A phenylalanine on a helix of the target, with side chains from a nanobody's framework, CDR1 and CDR3 gathered around it, is the landmark of this site. The target is HxsD, a His-Xaa-Ser system protein from Rhizobium, or possibly one domain of it.

Target: MNKTTETEIRFDHSFLIQSLVMPLAAGTYRLTVDEERIEELSFAAYRILAAHLEIPSIETPSLKRQHLQVTRAEIDAALLKDQQAARSPAGEDHPSRERSSS

Starting nanobody: QVQLVESGGGLVQAGGSLRLSCAASGYTDGILDMGWFRQAPGKEREGVAAMLILIGIALYADSVKGRFTISRDKGKNTVYLQMDSLKPEDTATYYCAAAYVDEDGEEQEQWGQGTQVTVSS

Co-folded model of the target and the binder:
């Protein structure tokens, strides 16, 4: 039996996953990570981990859910971009809690 | 750049416990993974446990599942490795490591200096 782990991730802005051409709405989403492909724990292996993003967001009322196959790298990129949108492009700079890059 | 400081290693009898900690400082906004690798003399370095920071998932090597637990301190960039039911084969130098994306969008890795864990029979 394959090992999977379920978690919840939060996007504060609409976001795009490279495997899709249309953005998804801001919200909290269920993400299921498939761990069966990890024979060795390495940074390279972590980046290609398969996962499934359940849509729509948990907050969106829905009678049915779809599971989009994604990679961990795609989700991380989207989450980092979401963080940057909160910090910079809305005319805000340097949120007090976090440093500029280093 | 990210800086990593490990602590918590030492000598313990088989069946005992240790808790390792790893604190990240510097540029921590782009941290993707923090975790633990280990290397025993004459062996290749192997991954032990990792926290995928943004999505909040812990991963474990099969050899430590059920005995080791990785966790993260809320509000701090610190991960812990709780090591229970230790065995002599867990003896190794344990390295904290992080993967992150820097301000220029480039992927980077940072490694700690290592802490020795020795499990006596």
């Amino acid at each position: 039996m394959n090992k999977t782990t379920e978690t919840e991730i939060r996007f504060d802005h609409s976001f795009l996953i490279q495997s899709l051409v249309m953005p998804l709405a801001a919200g909290t989403y269920r993400l299921t990570v498939d761990e069966e492909r990890i024979e060795e724990l390495s940074f390279a292996a972590y980046r290609i981990l398969a996962a499934h993003l359940e849509i729509p967001s948990i907050e969106t009322p829905s009678l049915k859910r779809q599971h989009l196959q994604v990679t961990r790298a795609e989700i991380d990129a989207a989450l980092l971009k979401d963080q940057q949108a909160a910090r910079s492009p809305a005319g805000e700079d340097h949120p007090s809690r976090e440093r500029s890059s280093s | 750049q990210v800086q990593l400081v490990e602590s918590g290693g030492g000598l313990v009898q088989a069946g005992g416990s240790l808790r390792l900690s790893c604190a990240a400082s510097g540029y921590t906004d782009g941290i993707l993974d923090m975790g633990w690798f280990r290397q025993a003399p004459g062996k290749e370095r192997e991954g032990v446990a990792a926290m995928l920071i943004l999505i909040g998932i812990a991963l474990y090597a099969d050899s430590v599942k059920g005995r080791f637990t990785i966790s993260r301190d809320k509000g701090k960039n610190t991960v812990y490795l709780q090591m229970d039911s230790l065995k002599p084969e867990d003896t190794a130098t344990y390295y904290c490591a992080a993967a992150y994306v820097d301000e220029d969008g480039e992927e980077q890795e940072q490694w700690g200096q290592g802490t020795q864990v020795t499990v006596s029979s």

Every structure and outcome here is computed, and none is measured. Numbering is sequential along each chain and follows no antibody scheme. Substitutions are always in the binder, and the parent is the best design so far.

The first design changes D to P at position 29 in CDR1, where the aspartate forms a salt bridge with the target's R87. Predicted binding is on par with the parent's. Proline only grazes the target's L80, so the bridge seems dispensable. The parent stays.

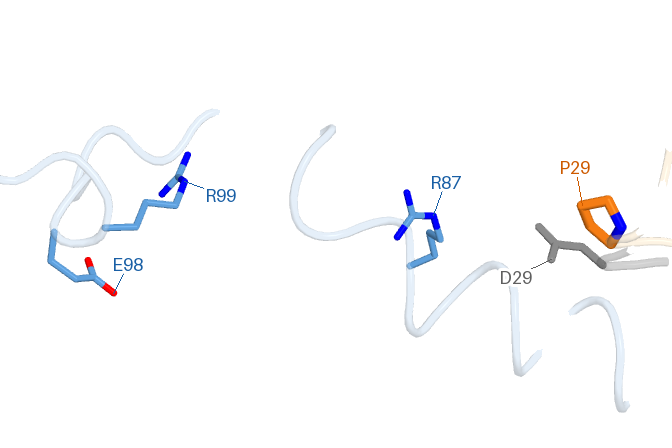
D to P at position 29, with the old side chain gray, the new one orange, and target residues R87, E98 and R99 blue. These views use one predicted model apiece and draw its polar contacts as dashes; the text goes by what most predictions agree on, which may be fewer bonds.

Next comes I to S at position 57 in CDR2, where isoleucine lies against the target's strand residues T5, T7 and V33. The model shows a loss of affinity. Serine scarcely reaches the threonines, the pose shifts, and the binder's L52 leaves the target's Y46. This patch probably needs nonpolar bulk.

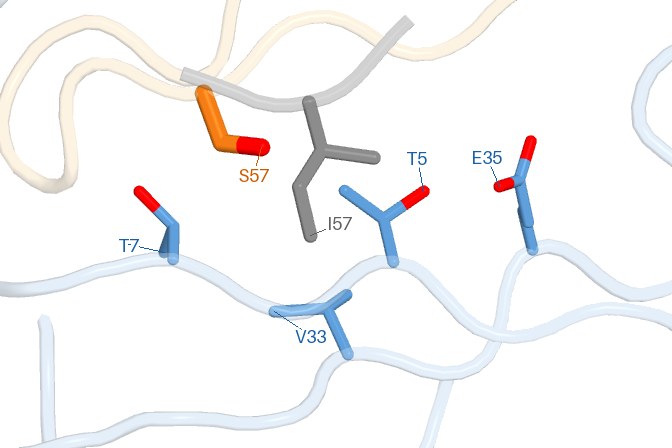
I to S at position 57, with target residues T5, T7, V33 and E35.

D to Y at position 29 again replaces the salt-bridge partner of the target's R87. The computed result is a gain, and this design becomes the parent. Tyrosine merely brushes the target's L80 and Q84, so the contacts do not explain the improvement.

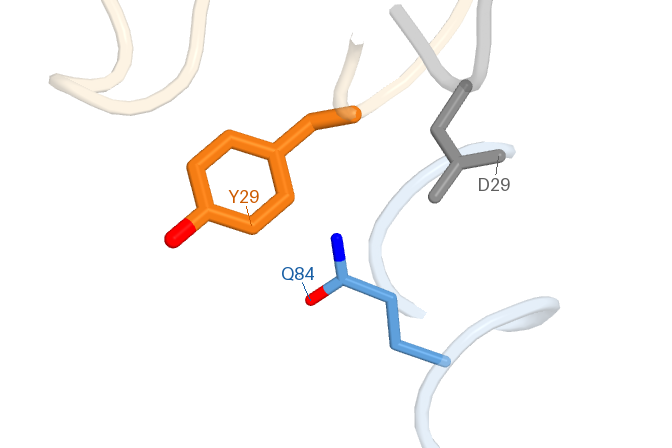
D to Y at position 29, with the old binder laid onto the new pose and target residue Q84.

A to F at position 99 in CDR3 enlarges a residue resting on the target's F43. The predicted effect is unfavorable. The ring keeps that contact and adds the target's R47, but may be too bulky to fit comfortably.

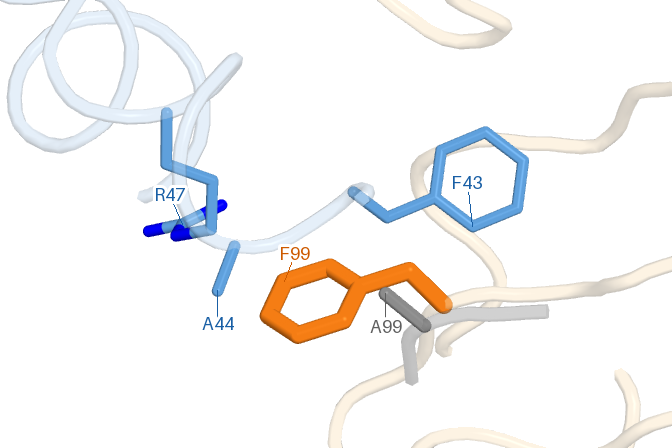
A to F at position 99, with target residues F43, A44 and R47.

L to D at position 32 in CDR1 replaces a leucine lying against the target's R47 and D76. Modelled affinity stands far below the parent's, and no reliable pose emerges. Losing nonpolar cover while placing a negative charge near D76 is a plausible cause.

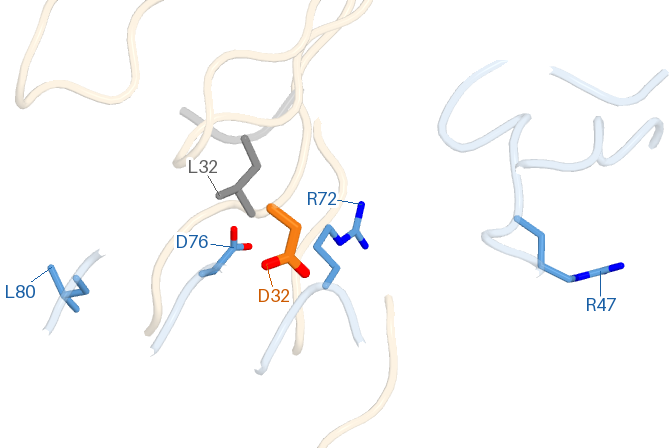
L to D at position 32, with target residues R47, R72, D76 and L80.

L to Y at position 52 in CDR2 alters a contact with the target's R72. Binding is predicted to be worse. Tyrosine keeps R72 and reaches the target's L49, while the binder's I55 loses its backbone hydrogen bond to the target's T7. The larger ring may nudge the loop out of place.

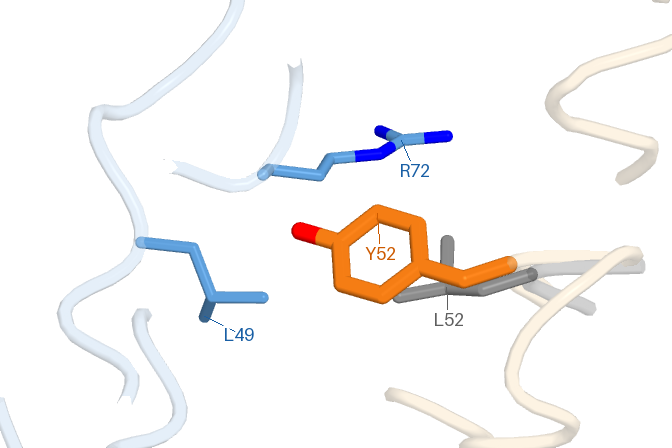
L to Y at position 52, with target residues L49 and R72.

A to L at position 50 in CDR2 lengthens a side chain that touches the target's Y46. This design shows a predicted gain in affinity and is carried forward. Leucine spans the target's F43 and Y46, probably filling nonpolar space beside both rings. The binder's I55 trades the target's I9 for I75 and loses its hydrogen bond to T7, so that bond appears not to be essential.

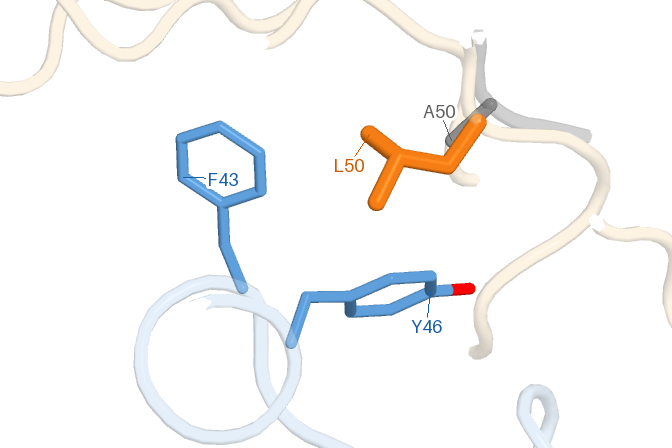
A to L at position 50, with target residues F43 and Y46.

A to L at position 98 in CDR3 changes a residue that only skims the target's F43. The computed result is a loss relative to the parent. Leucine makes no more contact than alanine did, and the binder's Y29 settles against the target's L80, so the contacts leave the loss unexplained.

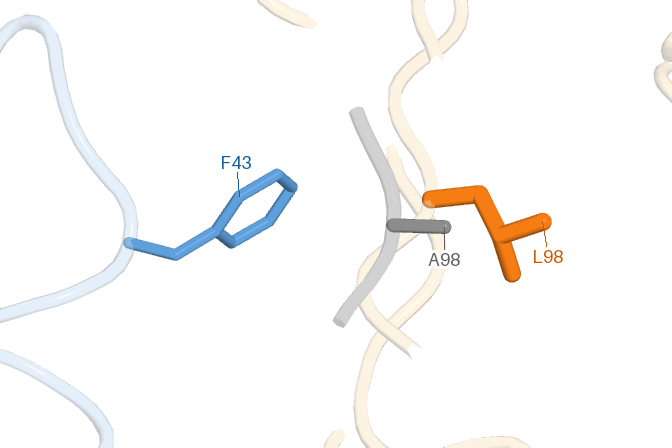
A to L at position 98, with target residue F43.

L to S at position 50 replaces the leucine spanning the target's F43 and Y46. The modelled effect is unfavorable. Serine retains only Y46, and a backbone hydrogen bond from the binder's L32 to the target's R72 does not compensate. This supports the idea that reaching both rings matters.

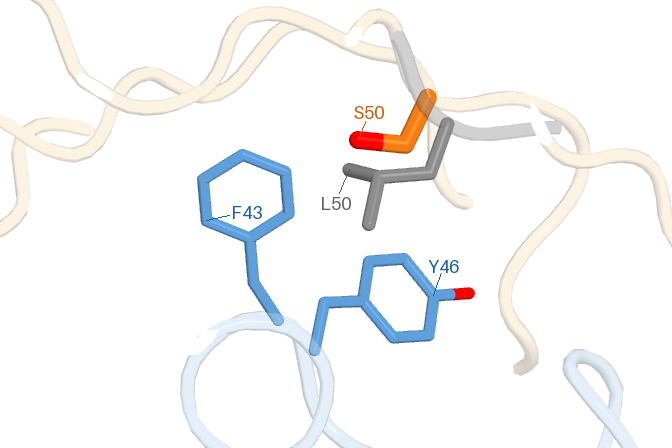
L to S at position 50, with target residues F43 and Y46.

I to R at position 57 puts a charge where isoleucine covers the target's T5, T7 and V33. Predicted affinity falls far below the parent's. Arginine hydrogen-bonds to T5 and forms a salt bridge with the target's E35, but abandons T7 and V33, and the binder's D33 loses a salt bridge to the target's R47. As with serine, the lost nonpolar cover is the likely cost.

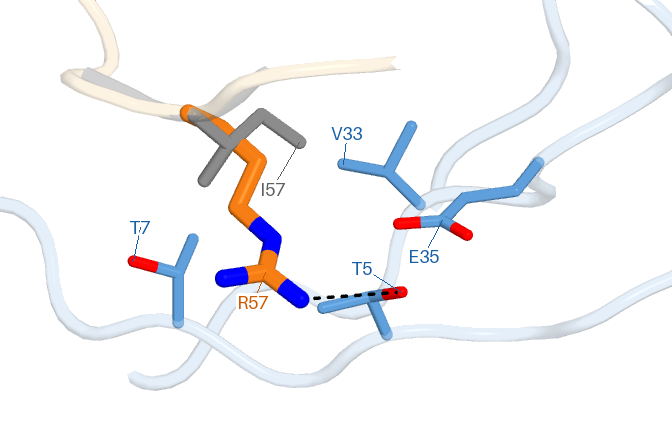
I to R at position 57, with target residues T5, T7, V33 and E35.

A to W at position 99 replaces the alanine on the target's F43. Computed binding is worse than the parent's. Tryptophan lies against the target's R47 instead of F43, and the binder's F37 loses the target's S42. Like phenylalanine, it may be too large here.

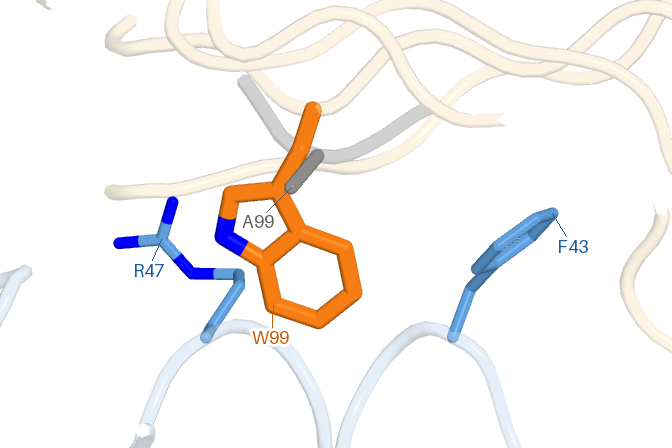
A to W at position 99, with target residues F43 and R47.

The next design combines L to F at position 59 in CDR2 with A to L at position 99. The old leucine touches the target's E35 and I38, and the alanine touches its F43. The pair shows a predicted gain in affinity and becomes the parent. The binder's F59 spreads over the target's V33, E35, Y46 and L49, its L99 meets F43 and R47, and its L50 now reaches L41. Broader nonpolar packing probably outweighs the loss of the salt bridge from the binder's D33 to R47, though neither substitution can be credited alone.

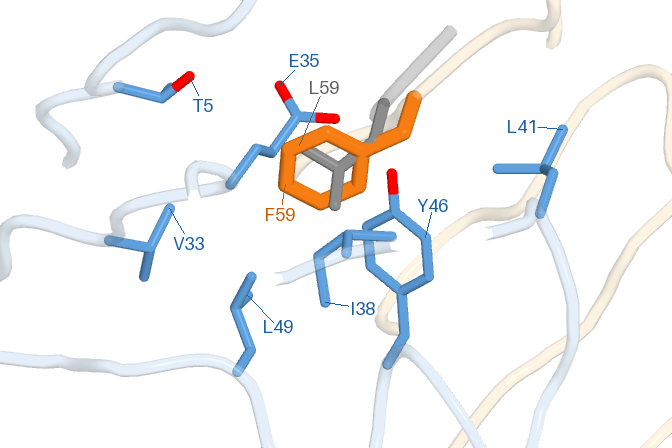
L to F at position 59, with target residues including V33, E35, I38, Y46 and L49.

L to A at position 50 comes together with L to F at position 52. The first leucine contacts the target's L41, F43 and Y46, and the second its R72. The modelled result is a large loss. Alanine keeps only Y46, while phenylalanine adds the target's Y46 and L49, and the binder's F59 loses the target's V33. Earlier single substitutions suggest that both a small residue at 50 and a ring at 52 could contribute.

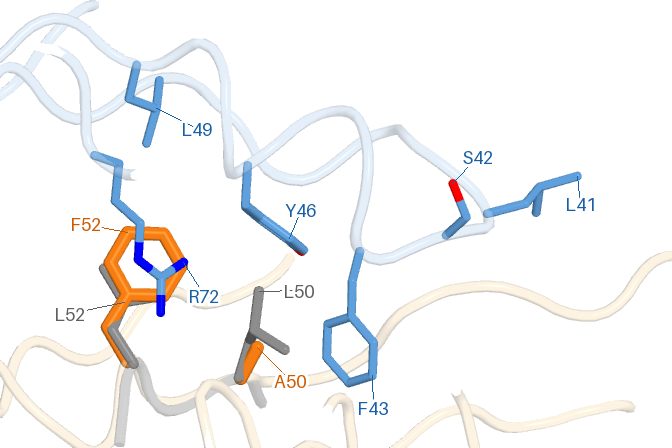
L to A at position 50 and L to F at position 52, with target residues including L41, F43, Y46, L49 and R72.

L to R at position 50 also replaces the leucine against the target's L41, F43 and Y46. The predicted effect is strongly unfavorable. Arginine holds only Y46, and the binder's F59 loses the target's V33 and Y46. A charge probably sits poorly among these nonpolar groups.

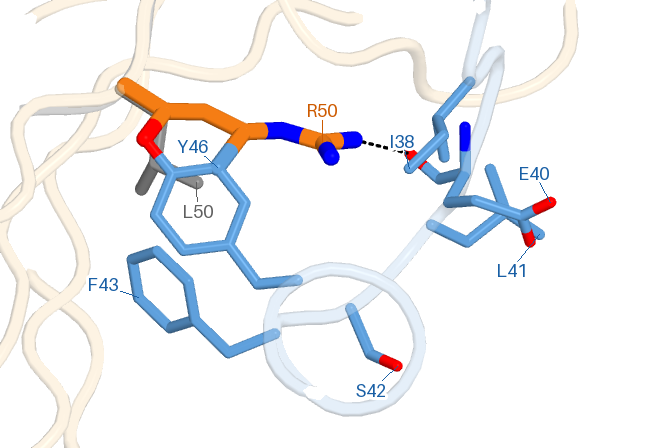
L to R at position 50, with target residues including L41, F43 and Y46.

L to Q at position 54 in CDR2 changes a residue resting on the target's D76, L79 and L80. Computed affinity stands level with the parent's, and the parent is kept. Glutamine retains both leucines and hydrogen-bonds to the target's Q83, which may offset leaving D76.

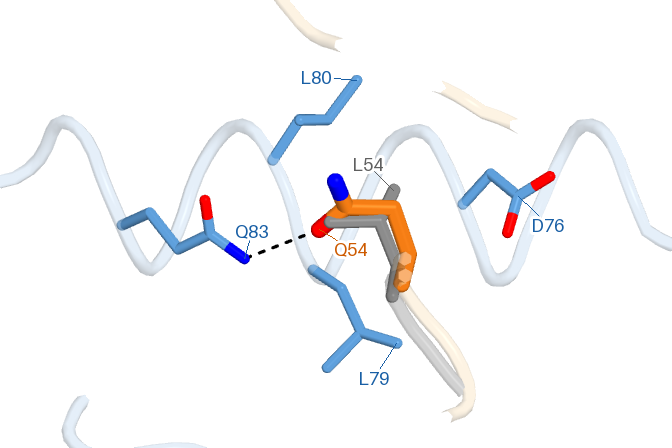
L to Q at position 54, with target residues D76, L79, L80 and Q83.

L to Y at position 50 is paired with L to I at position 52, replacing the leucines on the target's L41, F43 and Y46 and on its R72, respectively. Predicted binding is far worse. Both new residues keep those contacts, and tyrosine adds the target's S42. However, the binder's F59 loses the target's V33 and L49, and its Y29 loses a backbone hydrogen bond to the target's Q84. Crowding by the ring or isoleucine's different branching could be responsible, and this design cannot separate them.

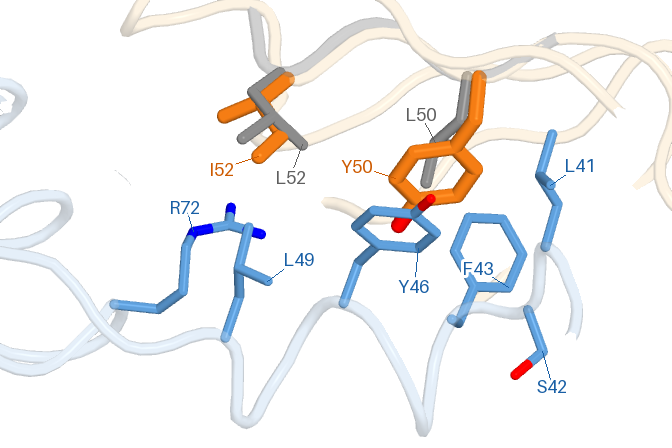
L to Y at position 50 and L to I at position 52, with target residues including L41, S42, F43, Y46 and R72.

The best design overall carries D to Y at position 29, A to L at position 50, L to F at position 59 and A to L at position 99. It is predicted to bind far better than the starting nanobody, and its interface is modelled with confidence.

Final nanobody: QVQLVESGGGLVQAGGSLRLSCAASGYTYGILDMGWFRQAPGKEREGVALMLILIGIAFYADSVKGRFTISRDKGKNTVYLQMDSLKPEDTATYYCAALYVDEDGEEQEQWGQGTQVTVSS

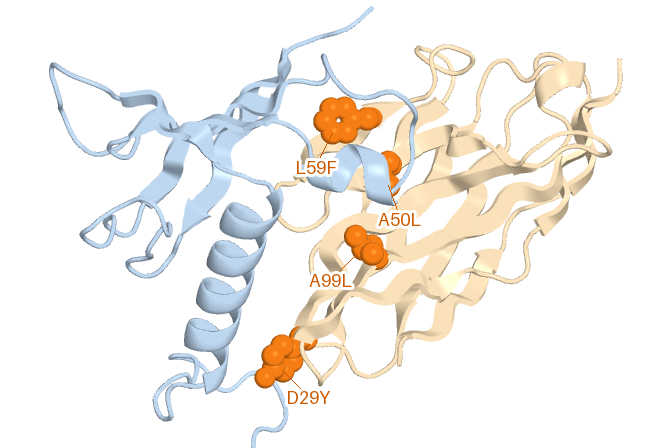
The final complex, with the target pale blue, the binder pale orange, and side chains that differ from the start as orange spheres.

The predictions favor close-fitting nonpolar cover of the target's F43 and Y46 and its neighboring strands. On the binder, that means leucine at 50, isoleucine at 57, and leucines retained at 32 and 52. F59 and L99 are favored as a pair. The binder's F37, A97 and E109 complete the surround of F43, while its D33 and E107 form salt bridges with the target's R72 and R47, although none of these binder positions is varied. Position 54 accepts glutamine, and position 29 does best with tyrosine, for unclear reasons.

The predictions argue against aspartate at 32, serine or arginine at 50 and 57, aromatic rings at 52 and 99, and leucine at 98. Here, extra contacts or a new salt bridge count for little in the models when the surrounding nonpolar fit suffers.